# Side chains at the interface of a minibinder and a HIT family protein

The starting design is an 82-residue minibinder whose three helices and adjoining loops rest against a HIT family protein from an unclassified Spiroplasma.

Target sequence: MHEQSCLFCKIILHEIPSHIIYEDEHTIAFLDIMPLDKGHTLVIPKIHSTNFINTNDDIISFVNITAKKVAKQIEVQLNTSAFNFISNNGILAGQTIEHYHLHIIPKYSSHSGLQLPKSQMVVDSKELTTLQKNLNLVKKRIPNKI

Starting binder sequence: RMLTLDELEGAIEANIEELRRSPDPEDAANAVRKFEGLLATVREVMADVRANGLDPAETRYDQLPEDKLERIMRAIMAAASQ

The predicted pose of the binder on its target:
Amino acid sequence: MHEQSCLFCKIILHEIPSHIIYEDEHTIAFLDIMPLDKGHTLVIPKIHSTNFINTNDDIISFVNITAKKVAKQIEVQLNTSAFNFISNNGILAGQTIEHYHLHIIPKYSSHSGLQLPKSQMVVDSKELTTLQKNLNLVKKRIPNKI
Amino acid sequence: RMLTLDELEGAIEANIEELRRSPDPEDAANAVRKFEGLLATVREVMADVRANGLDPAETRYDQLPEDKLERIMRAIMAAASQ
């Protein structure tokens, strides 16, 4: 369950100090001490999993529910309704600690917080059709509610 | 209980060793550098503790002066964050 070398597991076990702002049976949320902007928070599950794609669906749901609670508290207390919610999955995406975590990054103006790069790719319709065929997960159409 | 400085050093060394076992060590190189920076910070604090006549194996990091504790916490978060 816990990984002996994992620093986030040590935070969960209170072996490493952190600025915890929320904790329940399944999750813990603590402030990033080197934030991209004020209120930058990490939400992690108490059960160790490497990253988002290797985390059980119910645990992902618990993390997302906690992230919503924390974001609402930030909205009230820090006066913003703008956020980026980011989970870096894998080393190439910049994941350093192999314990699933979700960043909550408040944004107070267009030039603060997380800065998103402009699109660097243009793809034509033929390439998109090929990608659609290769990536398709739709097996049967699910009717929309009336 | 919180870790001693020796225990923290050992945990960081284990993280570095695990990252170096990555299938592509060049992809892990940035993460390794961040953990090596953390390790260097912890070792500097350990050296300060020894200079003041204390044993890092018996000193928990929550027993440090606030400035040294803050240095370690910042280094941990730098290694954890993008």

The binder's M2, L3 and Y61 gather around the target's E15–P17 loop. Helix 1 lies beside target S5 and K10, helix 2 sets F35 against target L7 and T96, and helix 3 brings M73 and M77 to target I33. All structures and effects described here are computed predictions about the interface, not measurements.

Each variant is compared with the parent sequence, the best design up to that point.

## The target loops around P17 and I33

With Y61L, the modelled interaction gets much stronger. Leucine touches target I16 and P17, as tyrosine did from the same binder loop. Binder L3 and M73 now reach I16, and L69 reaches P17, so the smaller side chain may let its neighbours close around this nonpolar patch. Y61L joins the parent sequence.

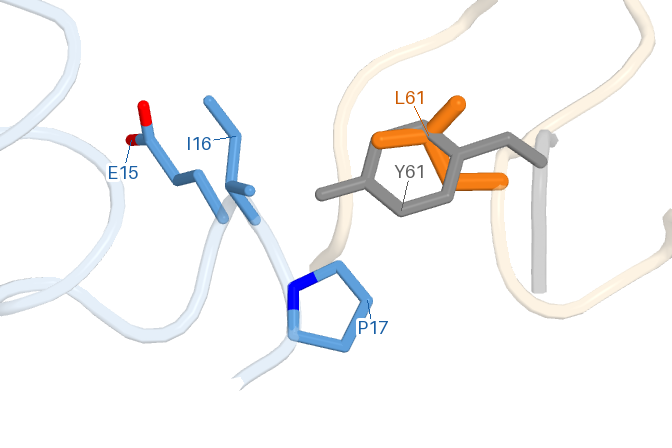
Y61L beside target E15, I16 and P17, with the old side chain gray, the new one orange and target residues blue. The close-ups each come from a single predicted structure, whose polar contacts are dashed; the text goes by what most predictions agree on, which may be fewer bonds.

The L3N/N15Q/D27W variant is predicted to bind far worse and is set aside. N3 keeps the backbone hydrogen bond to target E15 and bonds to K10, but loses leucine's packing against K10 and I16. In helix 1, Q15 gives up a hydrogen bond to target S5, while W27 in helix 2 trades target L92 for I91 and E98. Lost nonpolar contact is a plausible cost, though no substitution is isolated.

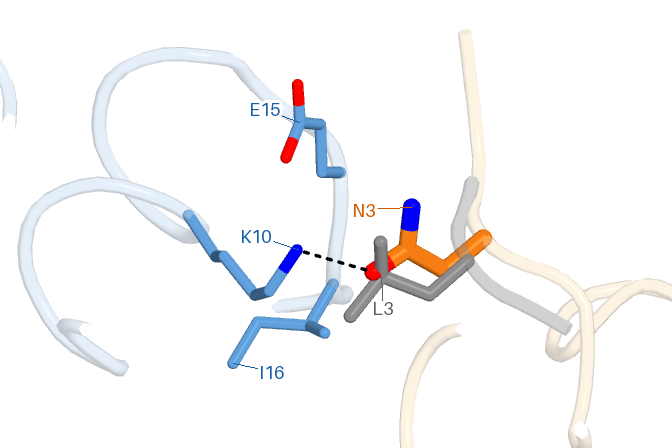
L3N beside target K10, E15 and I16.

R1E/R74L/A78V is far less likely to bind, by the model, and is not kept. Position 1 stays peripheral. In helix 3, L74 retains arginine's contacts with target I33 and M34, and V78 settles against M34. However, binder M77 loses target F30 and M34, and L61 loses target P17, suggesting an indirect disturbance of packing.

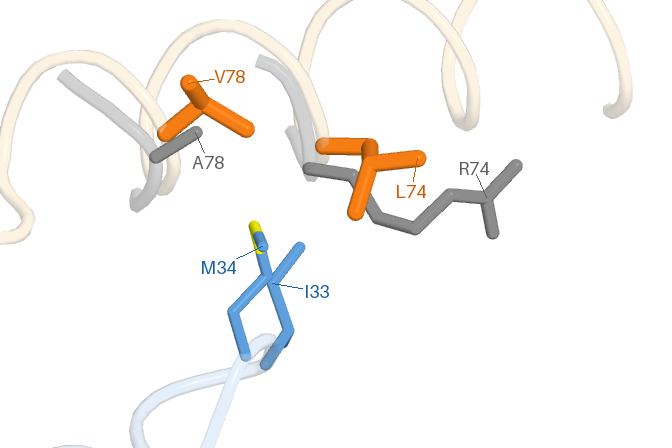
R74L and A78V beside target I33 and M34.

M77L makes the modelled interaction much weaker. Methionine extends from helix 3 to target F30, D32, I33, M34 and L42, whereas leucine reaches only D32 and I33. Both are hydrophobic, so this pocket probably needs methionine's reach and flexibility. The parent sequence keeps M77.

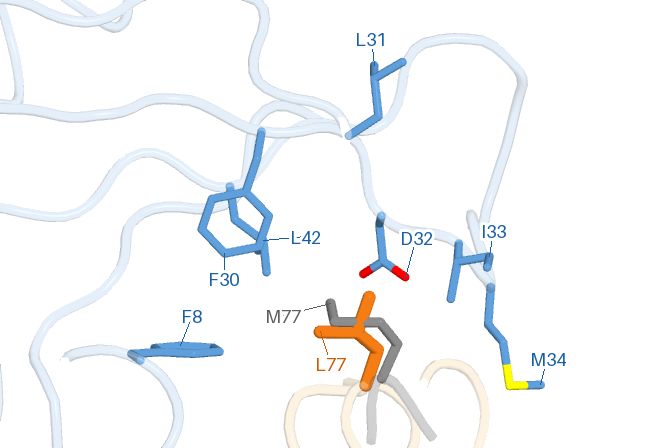
M77L among target F8, F30, D32, I33, M34 and L42.

## The target surface around T96 and L7

K34L, in helix 2, is predicted to bind better and is carried forward. Lysine and leucine both merely graze target T96, so direct contact does not explain the gain. The effect may be indirect: binder Q82 now rests on T96 and moves its backbone hydrogen bond from target N88 to H101.

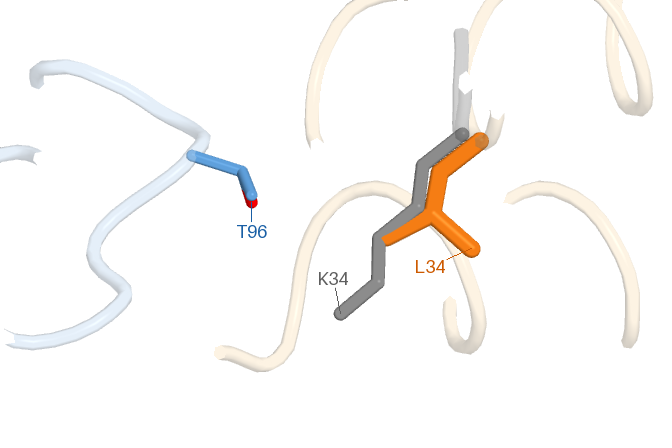
K34L near target T96.

With M2N/D27L/Q82T, the modelled interaction gets weaker, and the parent sequence stands. N2 bonds to the backbone of target H14 but leaves P17, while L27 adds target I91 to its contact with L92. At the binder's tail, T82 lies against target H103, giving up T96 and the bond to H101. Losses at either end of the binder could be responsible.

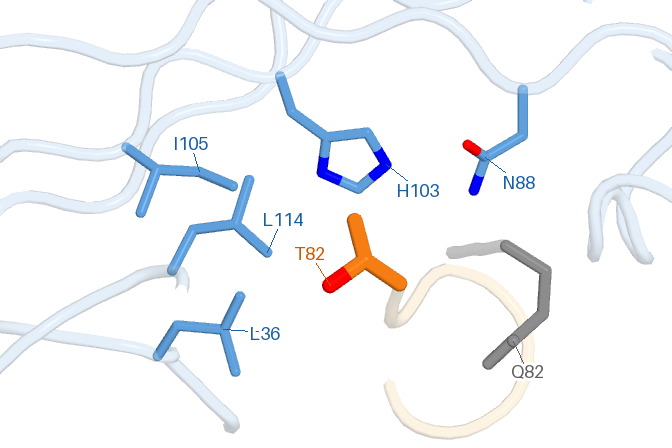
Q82T near target L36, N88, H103, I105 and L114, with the old binder laid onto the new pose.

N15H leaves predicted binding about the same and is not adopted here. This helix 1 residue switches its hydrogen bond from the backbone of target S5 to that of T96, and also meets I97. The new contacts appear to be worth about as much as the old.

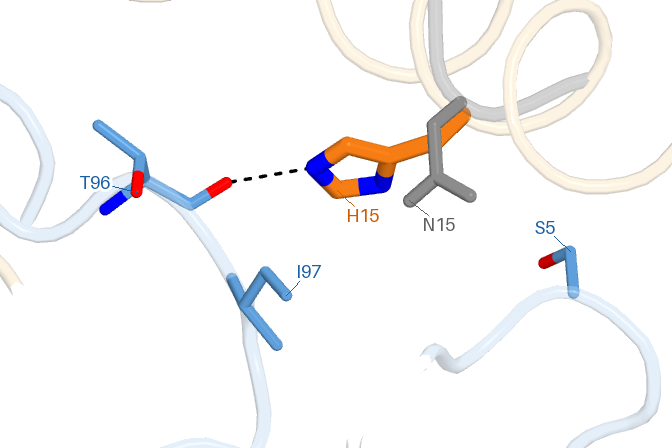
N15H among target S5, T96 and I97.

A11I/R74Q/S81A is about as likely to bind as the parent sequence, by the model, and is dropped. Binder I11 fits against target S5, L7 and K10, which alanine only brushed, and Q74 stays on target I33 and M34. A81 lacks the hydroxyl that bonded to target D32. Added packing and a lost hydrogen bond may cancel.

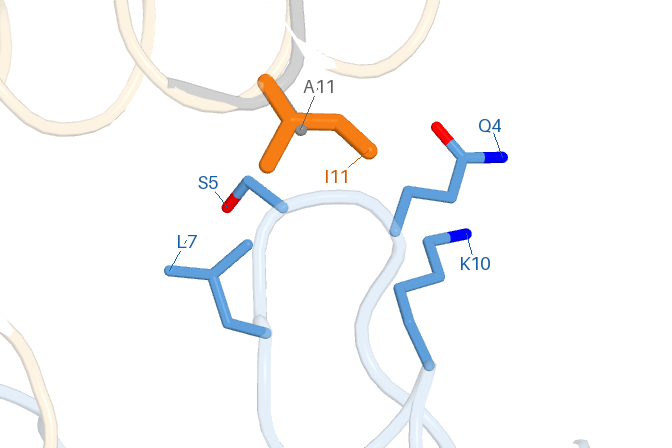
A11I beside target Q4, S5, L7 and K10.

With N15H/P23H/I76F, the modelled interaction gets stronger, and all three substitutions enter the parent sequence. H15 again bonds to the backbone of target T96, touching L7 and I97 as well. In a binder loop, H23 meets target I91 and hydrogen-bonds to E98, where proline had no consistent partner. In helix 3, isoleucine reached only target I16, but the larger F76 spans the hydrophobic L7, I11 and I16. Since N15H alone changed little, the gain probably involves H23, F76 or the combination.

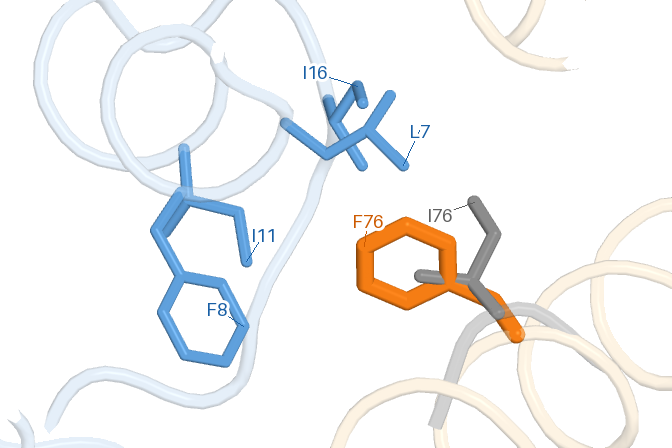
I76F against target L7, F8, I11 and I16.

## The rim and the binder's tail

E70I has little effect on predicted binding and is not retained. Either side chain only skims target I33 from helix 3, so the added hydrophobic surface seems to find little to cover.

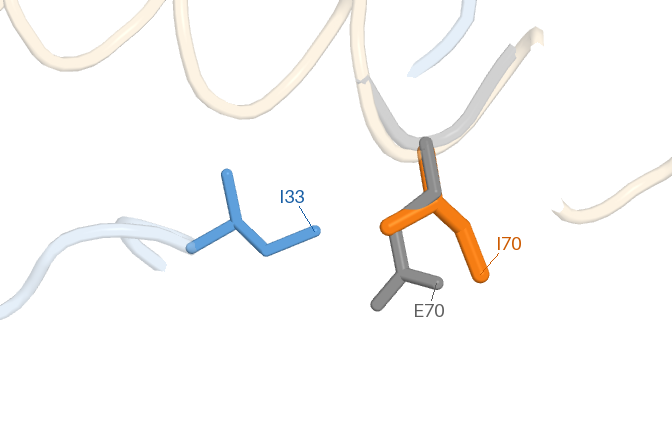
E70I near target I33.

For E18R, the modelled interaction is essentially unchanged. Glutamate in helix 1 sits near the like charge of target E98, and arginine removes that pairing while hydrogen-bonding to target S5. These favorable-looking contacts do not explain the flat result. E18 stays.

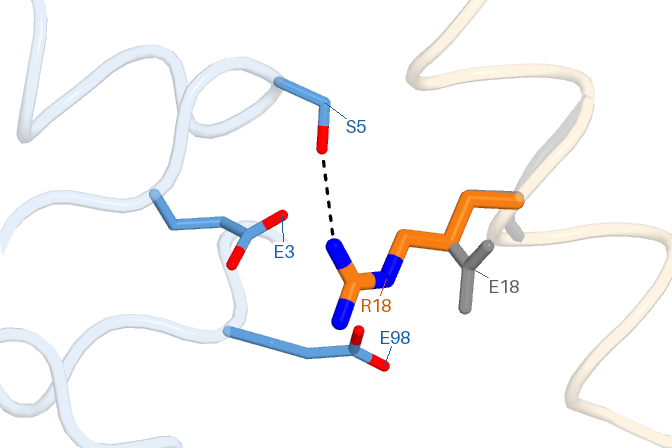
E18R near target E3, S5 and E98.

A11M/D27W/Q82H is predicted to bind worse and is discarded. M11 extends from target K10 to S5 and L7, W27 stays on target L92, and H82 preserves glutamine's packing and backbone bonds. Binder H15 and F35, however, both lose target L7. Methionine may crowd them away, although the other substitutions could contribute.

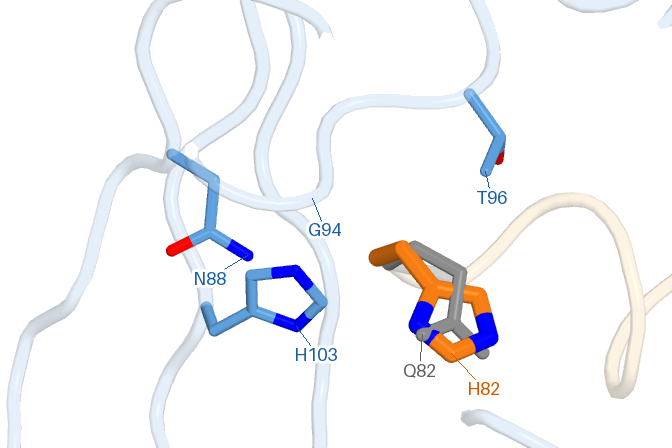
Q82H near target N88, G94, T96 and H103.

## The helical faces and the binder's amino terminus

F35N makes the design far less likely to bind, by the model, so F35 remains. Its ring bridges from helix 2 to target L7, T96 and I97, whereas asparagine makes only glancing contact with L7 and T96. A small polar group apparently cannot fill this largely nonpolar space.

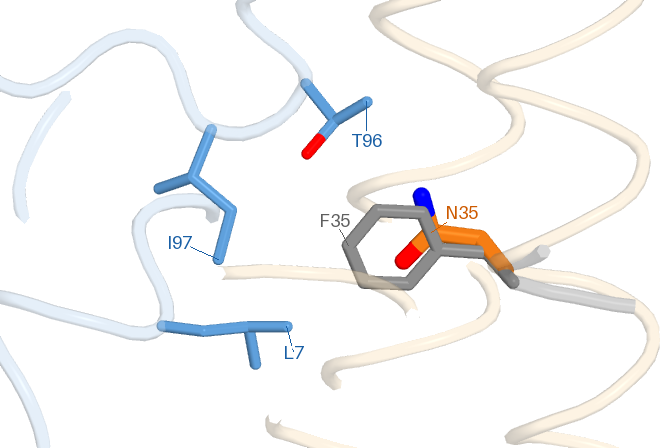
F35N among target L7, T96 and I97.

M73Q is predicted to bind about as well as the parent sequence and is not taken up. Glutamine in helix 3 lies against target I33 instead of I16 and P17. Binder L8 gains contact with I16, which may compensate.

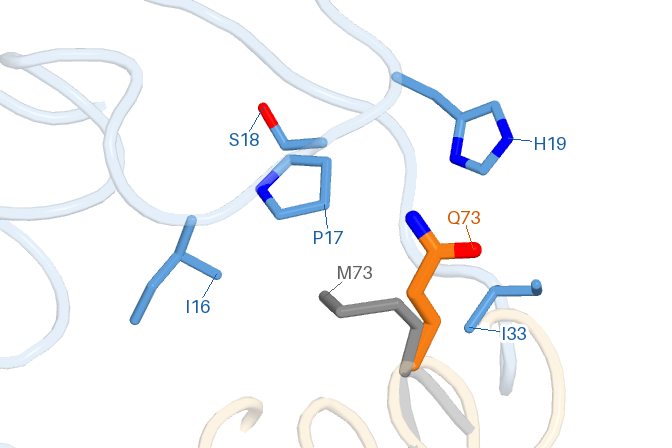
M73Q near target I16, P17, S18, H19 and I33.

With A78Y, the modelled interaction holds steady, and alanine is kept. Tyrosine leans from helix 3 onto target M34, which alanine scarcely reaches. Binder R74 and M77 already cover that residue, perhaps leaving little to gain.

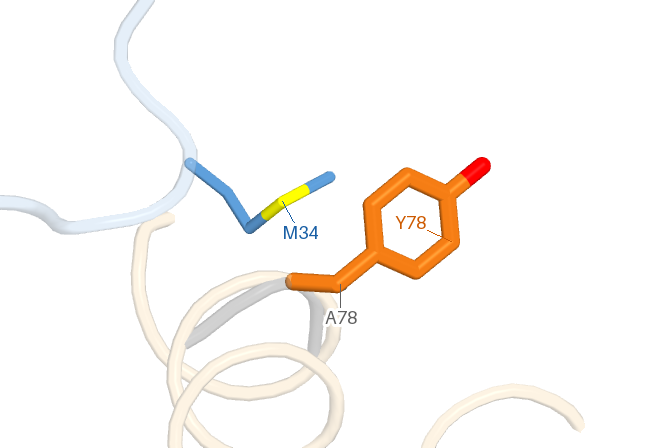
A78Y beside target M34.

M2K makes little difference to predicted binding and is left out. Lysine preserves this loop's contacts with target E15 and P17, touches H14 and bonds to its backbone. Its long aliphatic stem probably stands in for methionine.

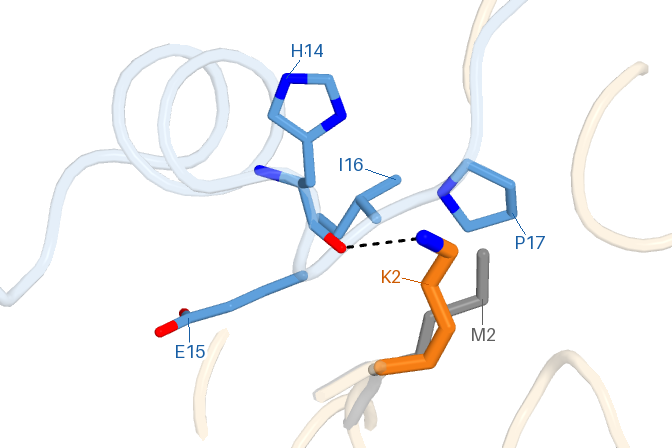
M2K beside target H14, E15, I16 and P17.

## The whole interface

The best design overall carries N15H/P23H/K34L/Y61L/I76F. It is predicted to bind far better than the starting design, and its interface is modelled with confidence.

Final binder sequence: RMLTLDELEGAIEAHIEELRRSHDPEDAANAVRLFEGLLATVREVMADVRANGLDPAETRLDQLPEDKLERIMRAFMAAASQ

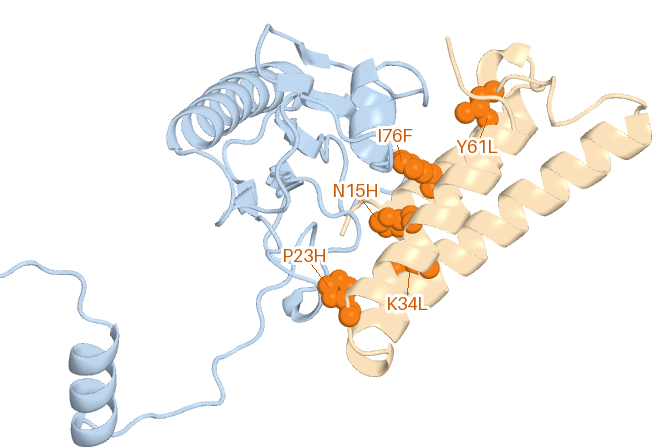
The final complex, with the target pale blue, the binder pale orange and side chains that differ from the start as orange spheres.

The predictions favor a binder with closely fitted hydrophobic side chains: a flexible methionine at 77 for the target pocket of F30, M34 and L42, phenylalanine at 35 across target L7, T96 and I97, and leucine rather than tyrosine at 61 beside target P17. Leucine is also preferred to lysine at 34, for less obvious reasons. Binder F76, H15 and H23 are favored as a group, combining aromatic packing with hydrogen bonds to target T96 and E98. At the binder's ends, L3 and Q82 supply backbone hydrogen bonds, though neither is varied alone.

Binder positions 2, 18, 70, 73 and 78 tolerate the single substitutions tried without predicted gain. The clearest things to avoid, by the model, are a shorter, branched side chain at 77 and a small polar one at 35, along with combinations that pull M77 or F35 away from their nonpolar partners.